The target was Escherichia coli triosephosphate isomerase: MRHPLVMGNWKLNGSRHMVHELVSNLRKELAGVAGCAVAIAPPEMYIDMAKREAEGSHIMLGAQNVDLNLSGAFTGETSAAMLKDIGAQYIIIGHSERRTYHKESDELIAKKFAVLKEQGLTPVLCIGETEAENEAGKTEEVCARQIDAVLKTQGAAAFEGAVIAYEPVWAIGTGKSATPAQAQAVHKFIRDHIAKVDANIAEQVIIQYGGSVNASNAAELFAQPDIDGALVGGASLKADAFAVIVKAAEAAKQA

The starting nanobody, numbered sequentially along the chain, was: QVKLEESGGGLVQAGGSLRLSCAASERNLDADLTAWFRQAPGAEREFVAVIFWKDGFTYYADSVKGRFTISRDNAKVTVYLQMNNLKREDTAVYFCAVLGSLRRSRPGRFEIYWGQGTQVTVSS

Structure prediction before any mutation:
Amino acid sequence: MRHPLVMGNWKLNGSRHMVHELVSNLRKELAGVAGCAVAIAPPEMYIDMAKREAEGSHIMLGAQNVDLNLSGAFTGETSAAMLKDIGAQYIIIGHSERRTYHKESDELIAKKFAVLKEQGLTPVLCIGETEAENEAGKTEEVCARQIDAVLKTQGAAAFEGAVIAYEPVWAIGTGKSATPAQAQAVHKFIRDHIAKVDANIAEQVIIQYGGSVNASNAAELFAQPDIDGALVGGASLKADAFAVIVKAAEAAKQA
Amino acid sequence: QVKLEESGGGLVQAGGSLRLSCAASERNLDADLTAWFRQAPGAEREFVAVIFWKDGFTYYADSVKGRFTISRDNAKVTVYLQMNNLKREDTAVYFCAVLGSLRRSRPGRFEIYWGQGTQVTVSS
């Protein structure tokens, strides 16, 4: 009963001109899409503008990070309460770039997960192995560890309505991608891992592919039974490129 | 089970035109999208163009924008690739691919069907 979700992670890209043009074009190109949920995650300072530009459409807003604290003496951070207030819904946590550049631990990410759930927001939990871990044959071990940081401290019920994005770190930003079969095997493992605790929740969790997605591979990826959409990077910055991915997900997930 | 028949390939001089077609053998195939890919000798298969059957949305690789046009026959599962102003670098085997399902055969099962390919050779 899970629905497909394609989400654009704009990363560190934005300007008022870009927000206006990109959101305007996405509204036009995605107007007829009903079979796939769509979200965009601009940099934090542009979320409010993007929300207003998307008003009246079905394009939902997300964010690229969140702080643990809801208010107070935490200069420079953005709280879940603020994100809720401006109408963001899908909040990316544990992205590989944050694990790498900001040294975010599994424990920190699990606390972010809990704060988002308490505020009625939807975590987009990014998981995935590094190149070294992949070469060592540790993909499943790493994914299980990262899921268990939440699953074993908060229970399977915490994943109700949540999203997981599988990011093979060796593929992010390189133009490389897992084959559809490789991605499916890991997506199935992720679902099966949650199913050991609660099969109902496991069937409901949206598991996105977060490696490189574009017109070349979108249809084959989304034809896989356990790939429920994508967390799209560079292709999300152009309306036609993003629309082809959204429309491929809608096409492949009809039933 | 499902066979896609590409046709329209051949030898053409640079600057010339060809029209490829892709037809499905199965009349009960519900296509959702049709794409063209190509593969030059010694290269990886690359995306060329796609058309979505629901709304007619098209998307093209940068290398072919403005020269190639993908279109469909609304009455049949048939898709065309009109290739104008052909260049030597367009020389490749062209494959069509269809994402779709056979009617009433397997609910929730969407598959990719590939054609055998048709050779396009652009001479200088």
């Amino acid at each position: 009963m899970r629905h497909p979700l394609v989400m654009g992670n704009w990363k560190l890209n934005g300007s008022r001109h870009m927000v206006h043009e990109l959101v305007s074009n996405l509204r036009k190109e995605l107007a007829g899409v009903a079979g796939c949920a769509v979200a965009i995650a601009p940099p934090e300072m542009y979320i409010d503008m993007a929300k207003r530009e998307a008003e009246g459409s079905h394009i939902m807003l997300g964010a690229q990070n969140v702080d643990l604290n809801l208010s107070g003496a935490f200069t420079g951070e953005t709280s879940a309460a603020m994100l809720k207030d401006i109408g963001a819904q899908y909040i990316i946590i544990g992205h590989s770039e944050r694990r790498t550049y900001h040294k975010e631990s599994d424990e920190l990410i699990a606390k972010k997960f809990a704060v988002l759930k308490e505020q009625g927001l939807t975590p987009v939990l990014c998981i995935g192995e590094t190149e070294a871990e992949n070469e060592a044959g540790k993909t499943e071990e790493v994914c299980a560890r990262q899921i268990d940081a939440v699953l074993k401290t908060q229970g399977a019920a915490a994943f109700e309505g949540a999203v997981i994005a599988y990011e093979p770190v060796w593929a992010i930003g390189t133009g490389k991608s897992a084959t559809p079969a490789q991605a499916q095997a890991v997506h199935k493992f992720i679902r099966d891992h949650i199913a050991k605790v609660d099969a109902n929740i496991a069937e409901q969790v949206i598991i996105q592919y977060g490696g490189s997605v574009n017109a070349s591979n979108a249809a084959e990826l989304f034809a896989q039974p356990d790939i429920d959409g994508a967390l799209v990077g560079g292709a999300s910055l152009k309306a036609d490129a993003f629309a082809v991915i959204v429309k491929a997900a809608e096409a492949a997930k009809q039933a | 089970q499902v066979k896609l028949e590409e046709s329209g390939g051949g030898l053409v001089q640079a600057g010339g035109s060809l029209r490829l077609s892709c037809a499905a053998s199965e009349r009960n195939l519900d296509a959702d999208l049709t794409a063209w890919f190509r593969q030059a000798p010694g290269a990886e298969r690359e995306f060329v163009a796609v058309i979505f059957w629901k709304d007619g949305f098209t998307y093209y690789a940068d290398s072919v924008k403005g020269r190639f046009t993908i279109s469909r026959d609304n009455a049949k599962v048939t898709v065309y690739l009109q290739m104008n102003n052909l260049k030597r670098e367009d020389t490749a085997v062209y494959f069509c691919a269809v994402l779709g399902s056979l009617r009433r055969s397997r609910p929730g099962r969407f598959e990719i069907y590939w054609g055998q390919g048709t050779q396009v050779t652009v001479s200088s």

All structures and binding effects described here were predicted by computation, not measured in experiments.

The first mutant, D32Y in CDR1, showed a decline in predicted affinity from the starting design. Binder D32 had rested against target A251 and hydrogen-bonded to Q254. Tyrosine touched both but lost the hydrogen bond, and a new contact between binder F110 and target K253 apparently did not compensate.

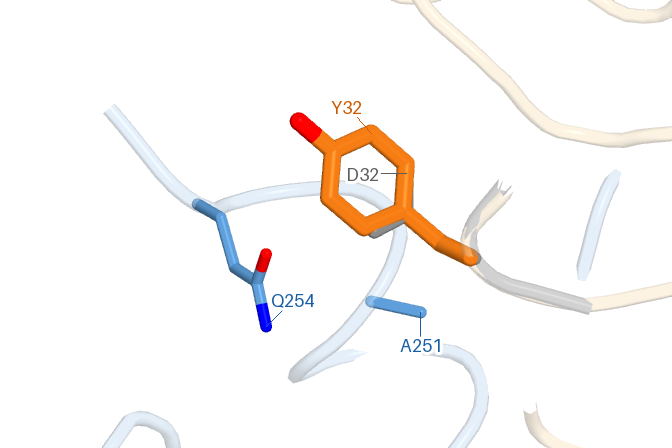
D32Y beside target A251 and Q254, with the old side chain gray, the new one orange and target residues blue. Each close-up shows one of several predicted models, with close polar atoms joined by dashes; the text follows the consensus of the predictions, so the two can differ.

The L29F/F57Y/P107N/I112V mutant was predicted to bind about as well as the starting design, which remained the current lead. In CDR2, Y57 kept target K247 but exchanged A243 and V244 for packing and a hydrogen bond with target E29. In CDR3, V112 retained target A219 and E220, while binder W114 gained a hydrogen bond to E220. Binder positions 29 and 107 made no stable contact before or after.

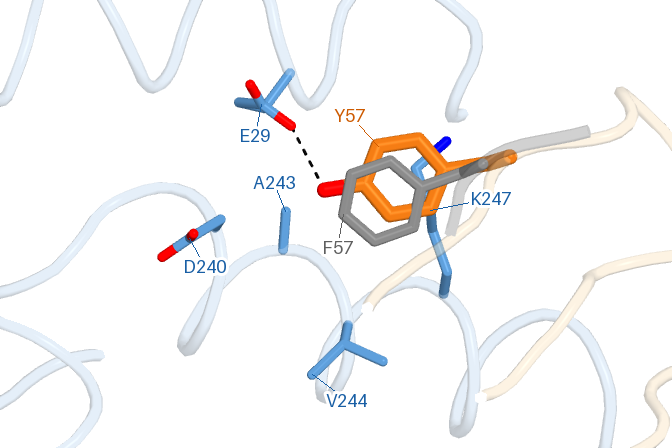
F57Y with target E29, A243, V244 and K247.

F52W/G108A greatly weakened modelled binding. In CDR2, F52 had lain against target V244, K247 and A248, whereas G108 in CDR3 only grazed A255. The mutant could not be placed reliably on the target. The larger indole may have crowded a close-fitting site, although the mutations were not separated.

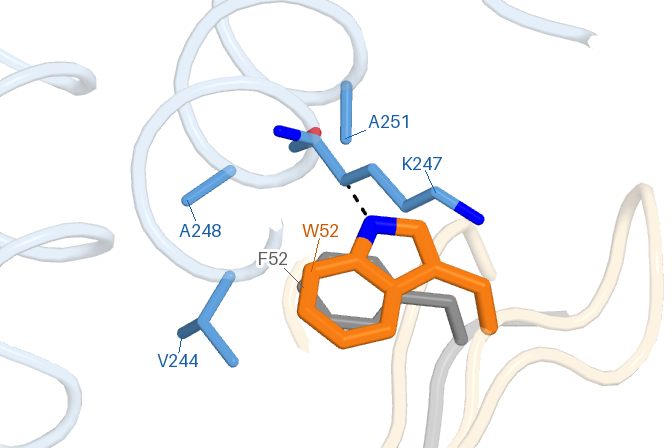
F52W with target V244, K247, A248 and A251.

With the current lead as the baseline, F52Y/F57Y/F110I/I112Y sharply lowered predicted affinity. No dependable binding geometry emerged. All four residues had been in contact, including F110 of CDR3 with target A252 and Q254. Because F57Y had been tolerated earlier, the other mutations were the likelier causes.

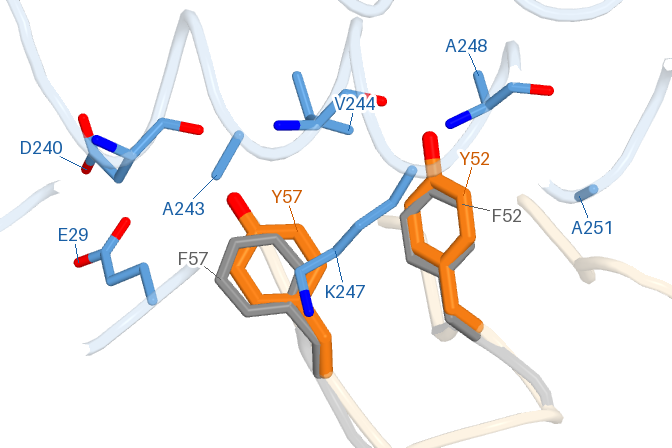
F57Y and F52Y overlaid on the earlier pose, near target E29, V244, K247 and A248.

Against the current lead, F57L lost heavily on computed affinity. The phenyl ring had covered target A243, V244 and K247, and with leucine the complex became uncertain. Since leucine is also hydrophobic, this single mutation suggested that the site needed the breadth or flatness of an aromatic ring.

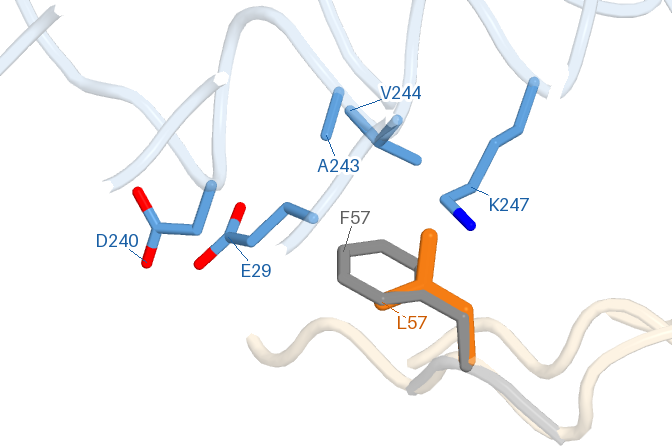
F57L overlaid on the earlier pose, near target A243, V244 and K247.

F52Y alone seemed to hurt predicted binding severely, leaving no well-defined complex. It added only a hydroxyl to the ring facing target V244, K247 and A248. That largely nonpolar patch may have offered neither room nor a hydrogen-bond partner. This mutation could also have accounted for the earlier F52Y/F57Y/F110I/I112Y result.

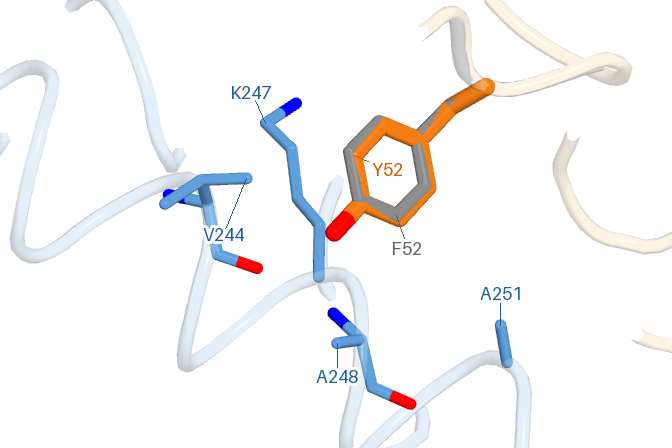
F52Y overlaid on the earlier pose, near target V244, K247 and A248.

L33Y/F57L/Y59F/I112P brought a steep decline in predicted affinity from the current lead. Binder L33 had touched target A219 and A248, Y59 had spanned A215, D240, A241 and V244, and I112 had met A219 and E220. New contacts could not be assigned. F57L had been damaging alone, so little could be inferred about its companions.

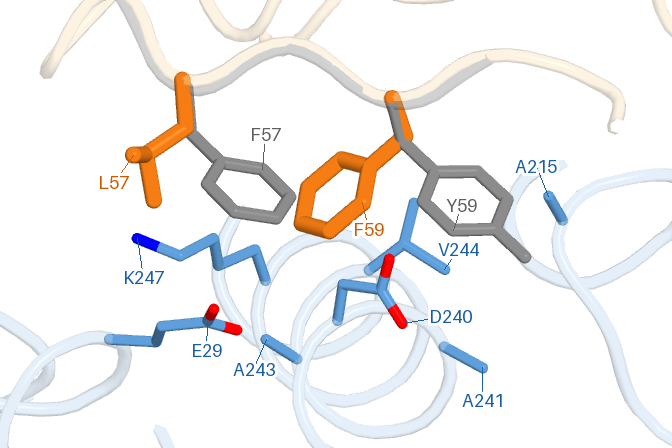
Y59F and F57L overlaid on the earlier pose, near target A215, D240, V244 and K247.

The F110R mutant was predicted to bind better and became the current lead. Arginine preserved the packing against target A252 and Q254 and added a hydrogen bond to Q254. Its long aliphatic stem and polar tip plausibly suited this end of the target's last helix, where alanines adjoin a glutamine.

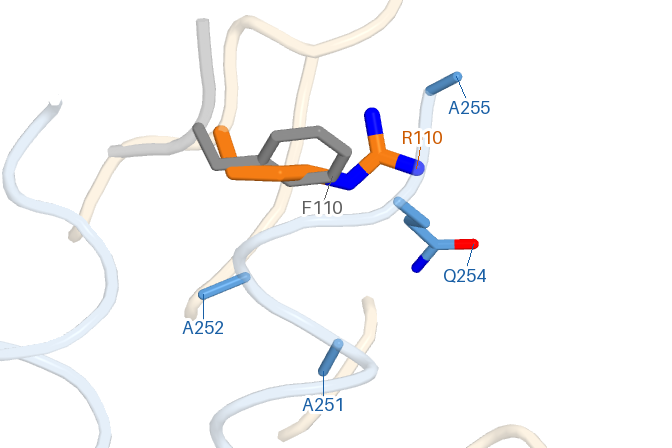
F110R with target A251, A252, Q254 and A255.

P107D/R110V left modelled binding essentially unchanged and was not retained. V110 kept target A252 but gave up Q254, and D107 lost the proline's marginal contact with target A255. Unless P107D compensated, the arginine's hydrogen bond was dispensable.

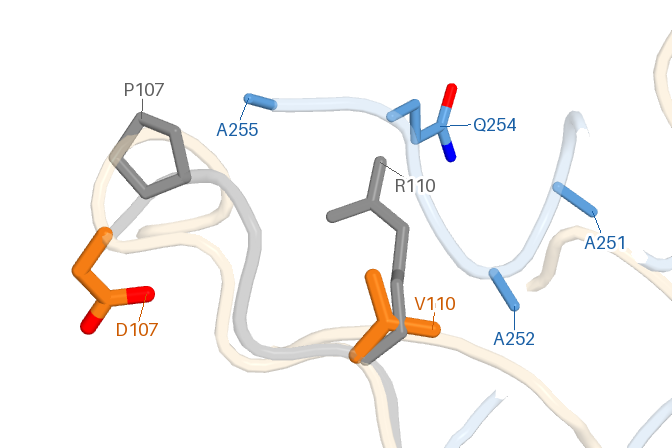
R110V and P107D with target A252, Q254 and A255.

Relative to the current lead, Y59N/P107K/G108T/R110P greatly lowered expected affinity, and the bound arrangement was unresolved. Asparagine probably could not cover the target surface from A215 to V244 that Y59 had occupied, and proline may have distorted CDR3 where R110 had met target A252 and Q254. Binder residues 107 and 108 had been peripheral, but no cause was isolated.

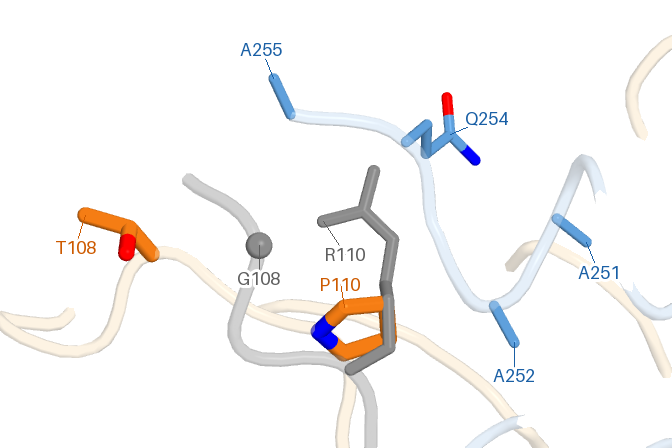
R110P and G108T overlaid on the earlier pose, near target A252, Q254 and A255.

D32W/F57R lost to the current lead by a wide margin in predicted affinity and gave no credible complex. Tryptophan removed the carboxylate beside target Q254, while arginine replaced the ring on target V244 and K247. Excess bulk, lost aromatic packing or repulsion from the lysine could each have contributed.

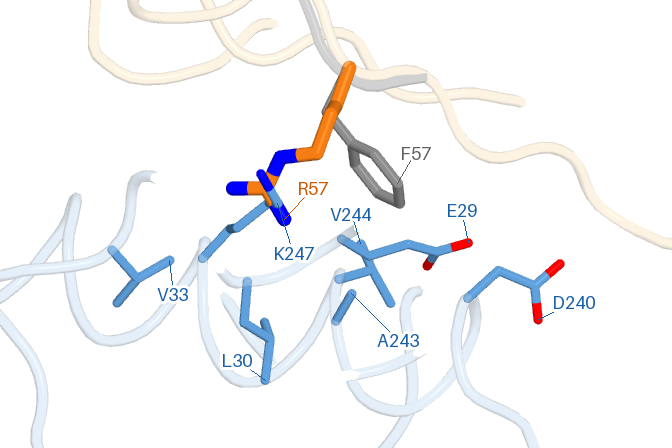
F57R overlaid on the earlier pose, near target E29, V244 and K247.

D32A/F57Y appeared to help computed binding, and this mutant became the current lead. Binder A32 kept target A251 without the Q254 hydrogen bond, and Y57 again traded V244 for a hydrogen bond to target E29 while staying against K247. Elsewhere in the binder, F52 reached target A251, K65 formed a salt bridge with D240, and R109 bonded to the A223 backbone. R110 exchanged its earlier contacts for hydrogen bonds to the target backbone at A251 and Q254. Neither mutation could be credited alone.

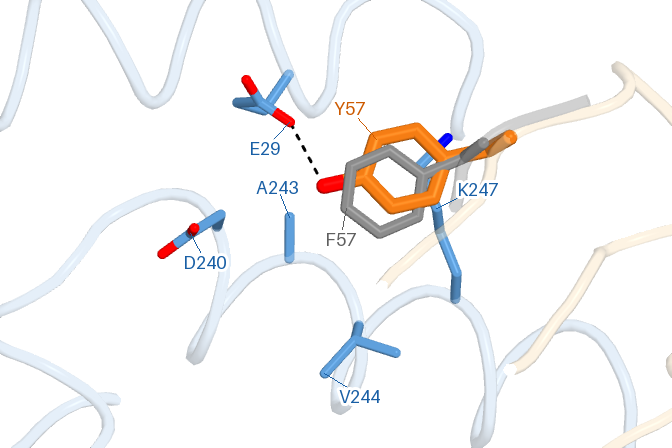
F57Y with target E29, D240, V244 and K247.

P107S/R110N produced no clear departure from the current lead in predicted affinity and was set aside. N110 hydrogen-bonded to the target backbone at A251 and A252 and lay against A252. S107 made no lasting contact, and binder I112 lost target A219. Position 110 again appeared accommodating.

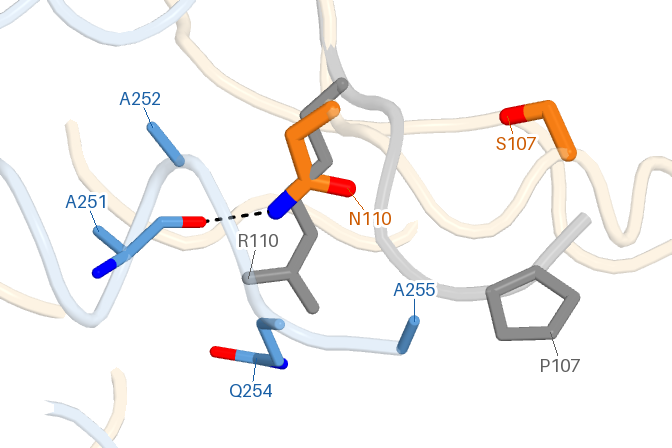
R110N and P107S with target A251, A252, Q254 and A255.

The F52Y/Y59F/L99D/G108K mutant was expected to bind far worse than the current lead, and its placement was unreliable. L99D put a charge where CDR3 had made nonpolar contact with target A251 and A252, which was plausibly costly. However, F52Y might have sufficed, obscuring the effects of the other mutations.

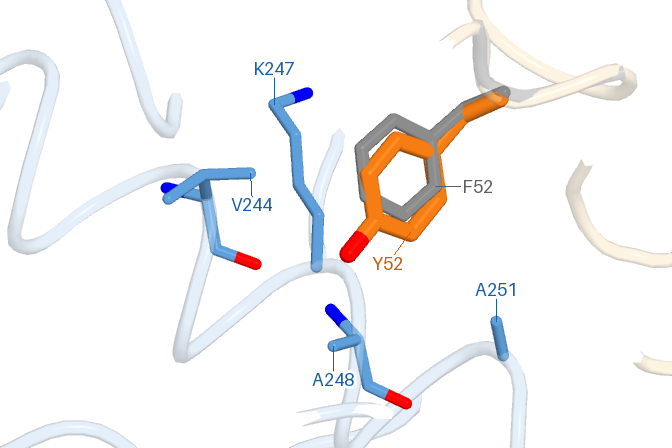
F52Y overlaid on the earlier pose, near target V244, K247, A248 and A251.

S101R/R104G/R110V/I112V strengthened predicted binding over the current lead and was kept. V110 replaced hydrogen bonds to the target backbone with packing against A223 and A252, a natural match for a small nonpolar side chain. V112 retained target A219 and E220, R101 only brushed Q254 and A255, and position 104 still made no stable contact. Binder L99 gained target A219, while R109 lost its bond to A223. Both valines had appeared in neutral mutants, so the contacts did not identify the source of the gain.

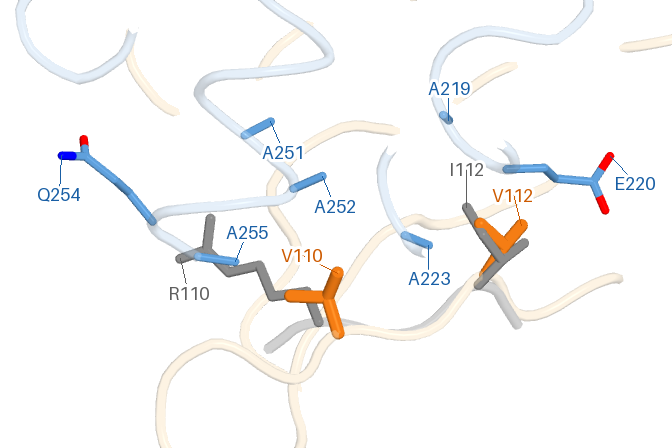
R110V and I112V with target A219, E220, A223 and A252.

This last mutant was the best design overall, carrying D32A/F57Y/S101R/R104G/F110V/I112V relative to the start. It had a confidently modelled interface and was predicted to bind far better than the starting nanobody.

Its sequence was: QVKLEESGGGLVQAGGSLRLSCAASERNLDAALTAWFRQAPGAEREFVAVIFWKDGYTYYADSVKGRFTISRDNAKVTVYLQMNNLKREDTAVYFCAVLGRLRGSRPGRVEVYWGQGTQVTVSS

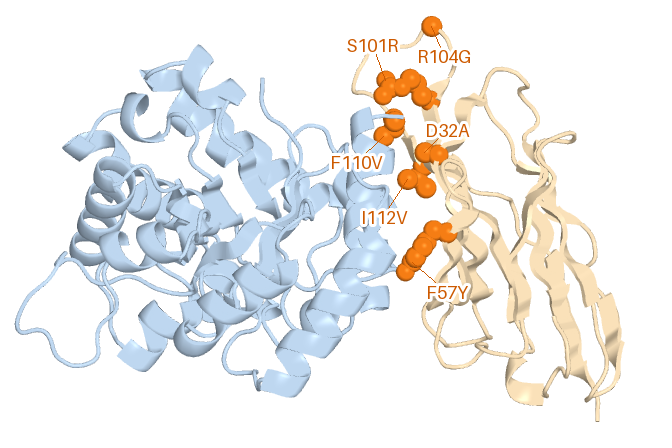
The final complex, with the target pale blue, the binder pale orange and side chains differing from the start as orange spheres.

Overall, the predictions favored a binder that covered the target's alanine-rich C-terminal helices with closely fitted nonpolar side chains. The clearest preferences were in CDR2: phenylalanine at 52 against target V244, K247 and A248, and an aromatic ring at 57, where tyrosine also reached target E29. Binder L33, Y59 and L99 extended the packing, although none was mutated alone. Framework F37 and F47 near target S216, and the salt bridges from binder K54 and D55 to target E250 and K247, persisted untested.

Binder position 32 was best kept small, position 112 accepted isoleucine or valine, and position 110 accepted arginine, asparagine or valine. The predictions disfavored tyrosine at 32 or 52 and leucine at 57. On the weaker evidence of combined mutations, they also argued against tryptophan at 32 or 52, arginine at 57, asparagine at 59 and proline at 110.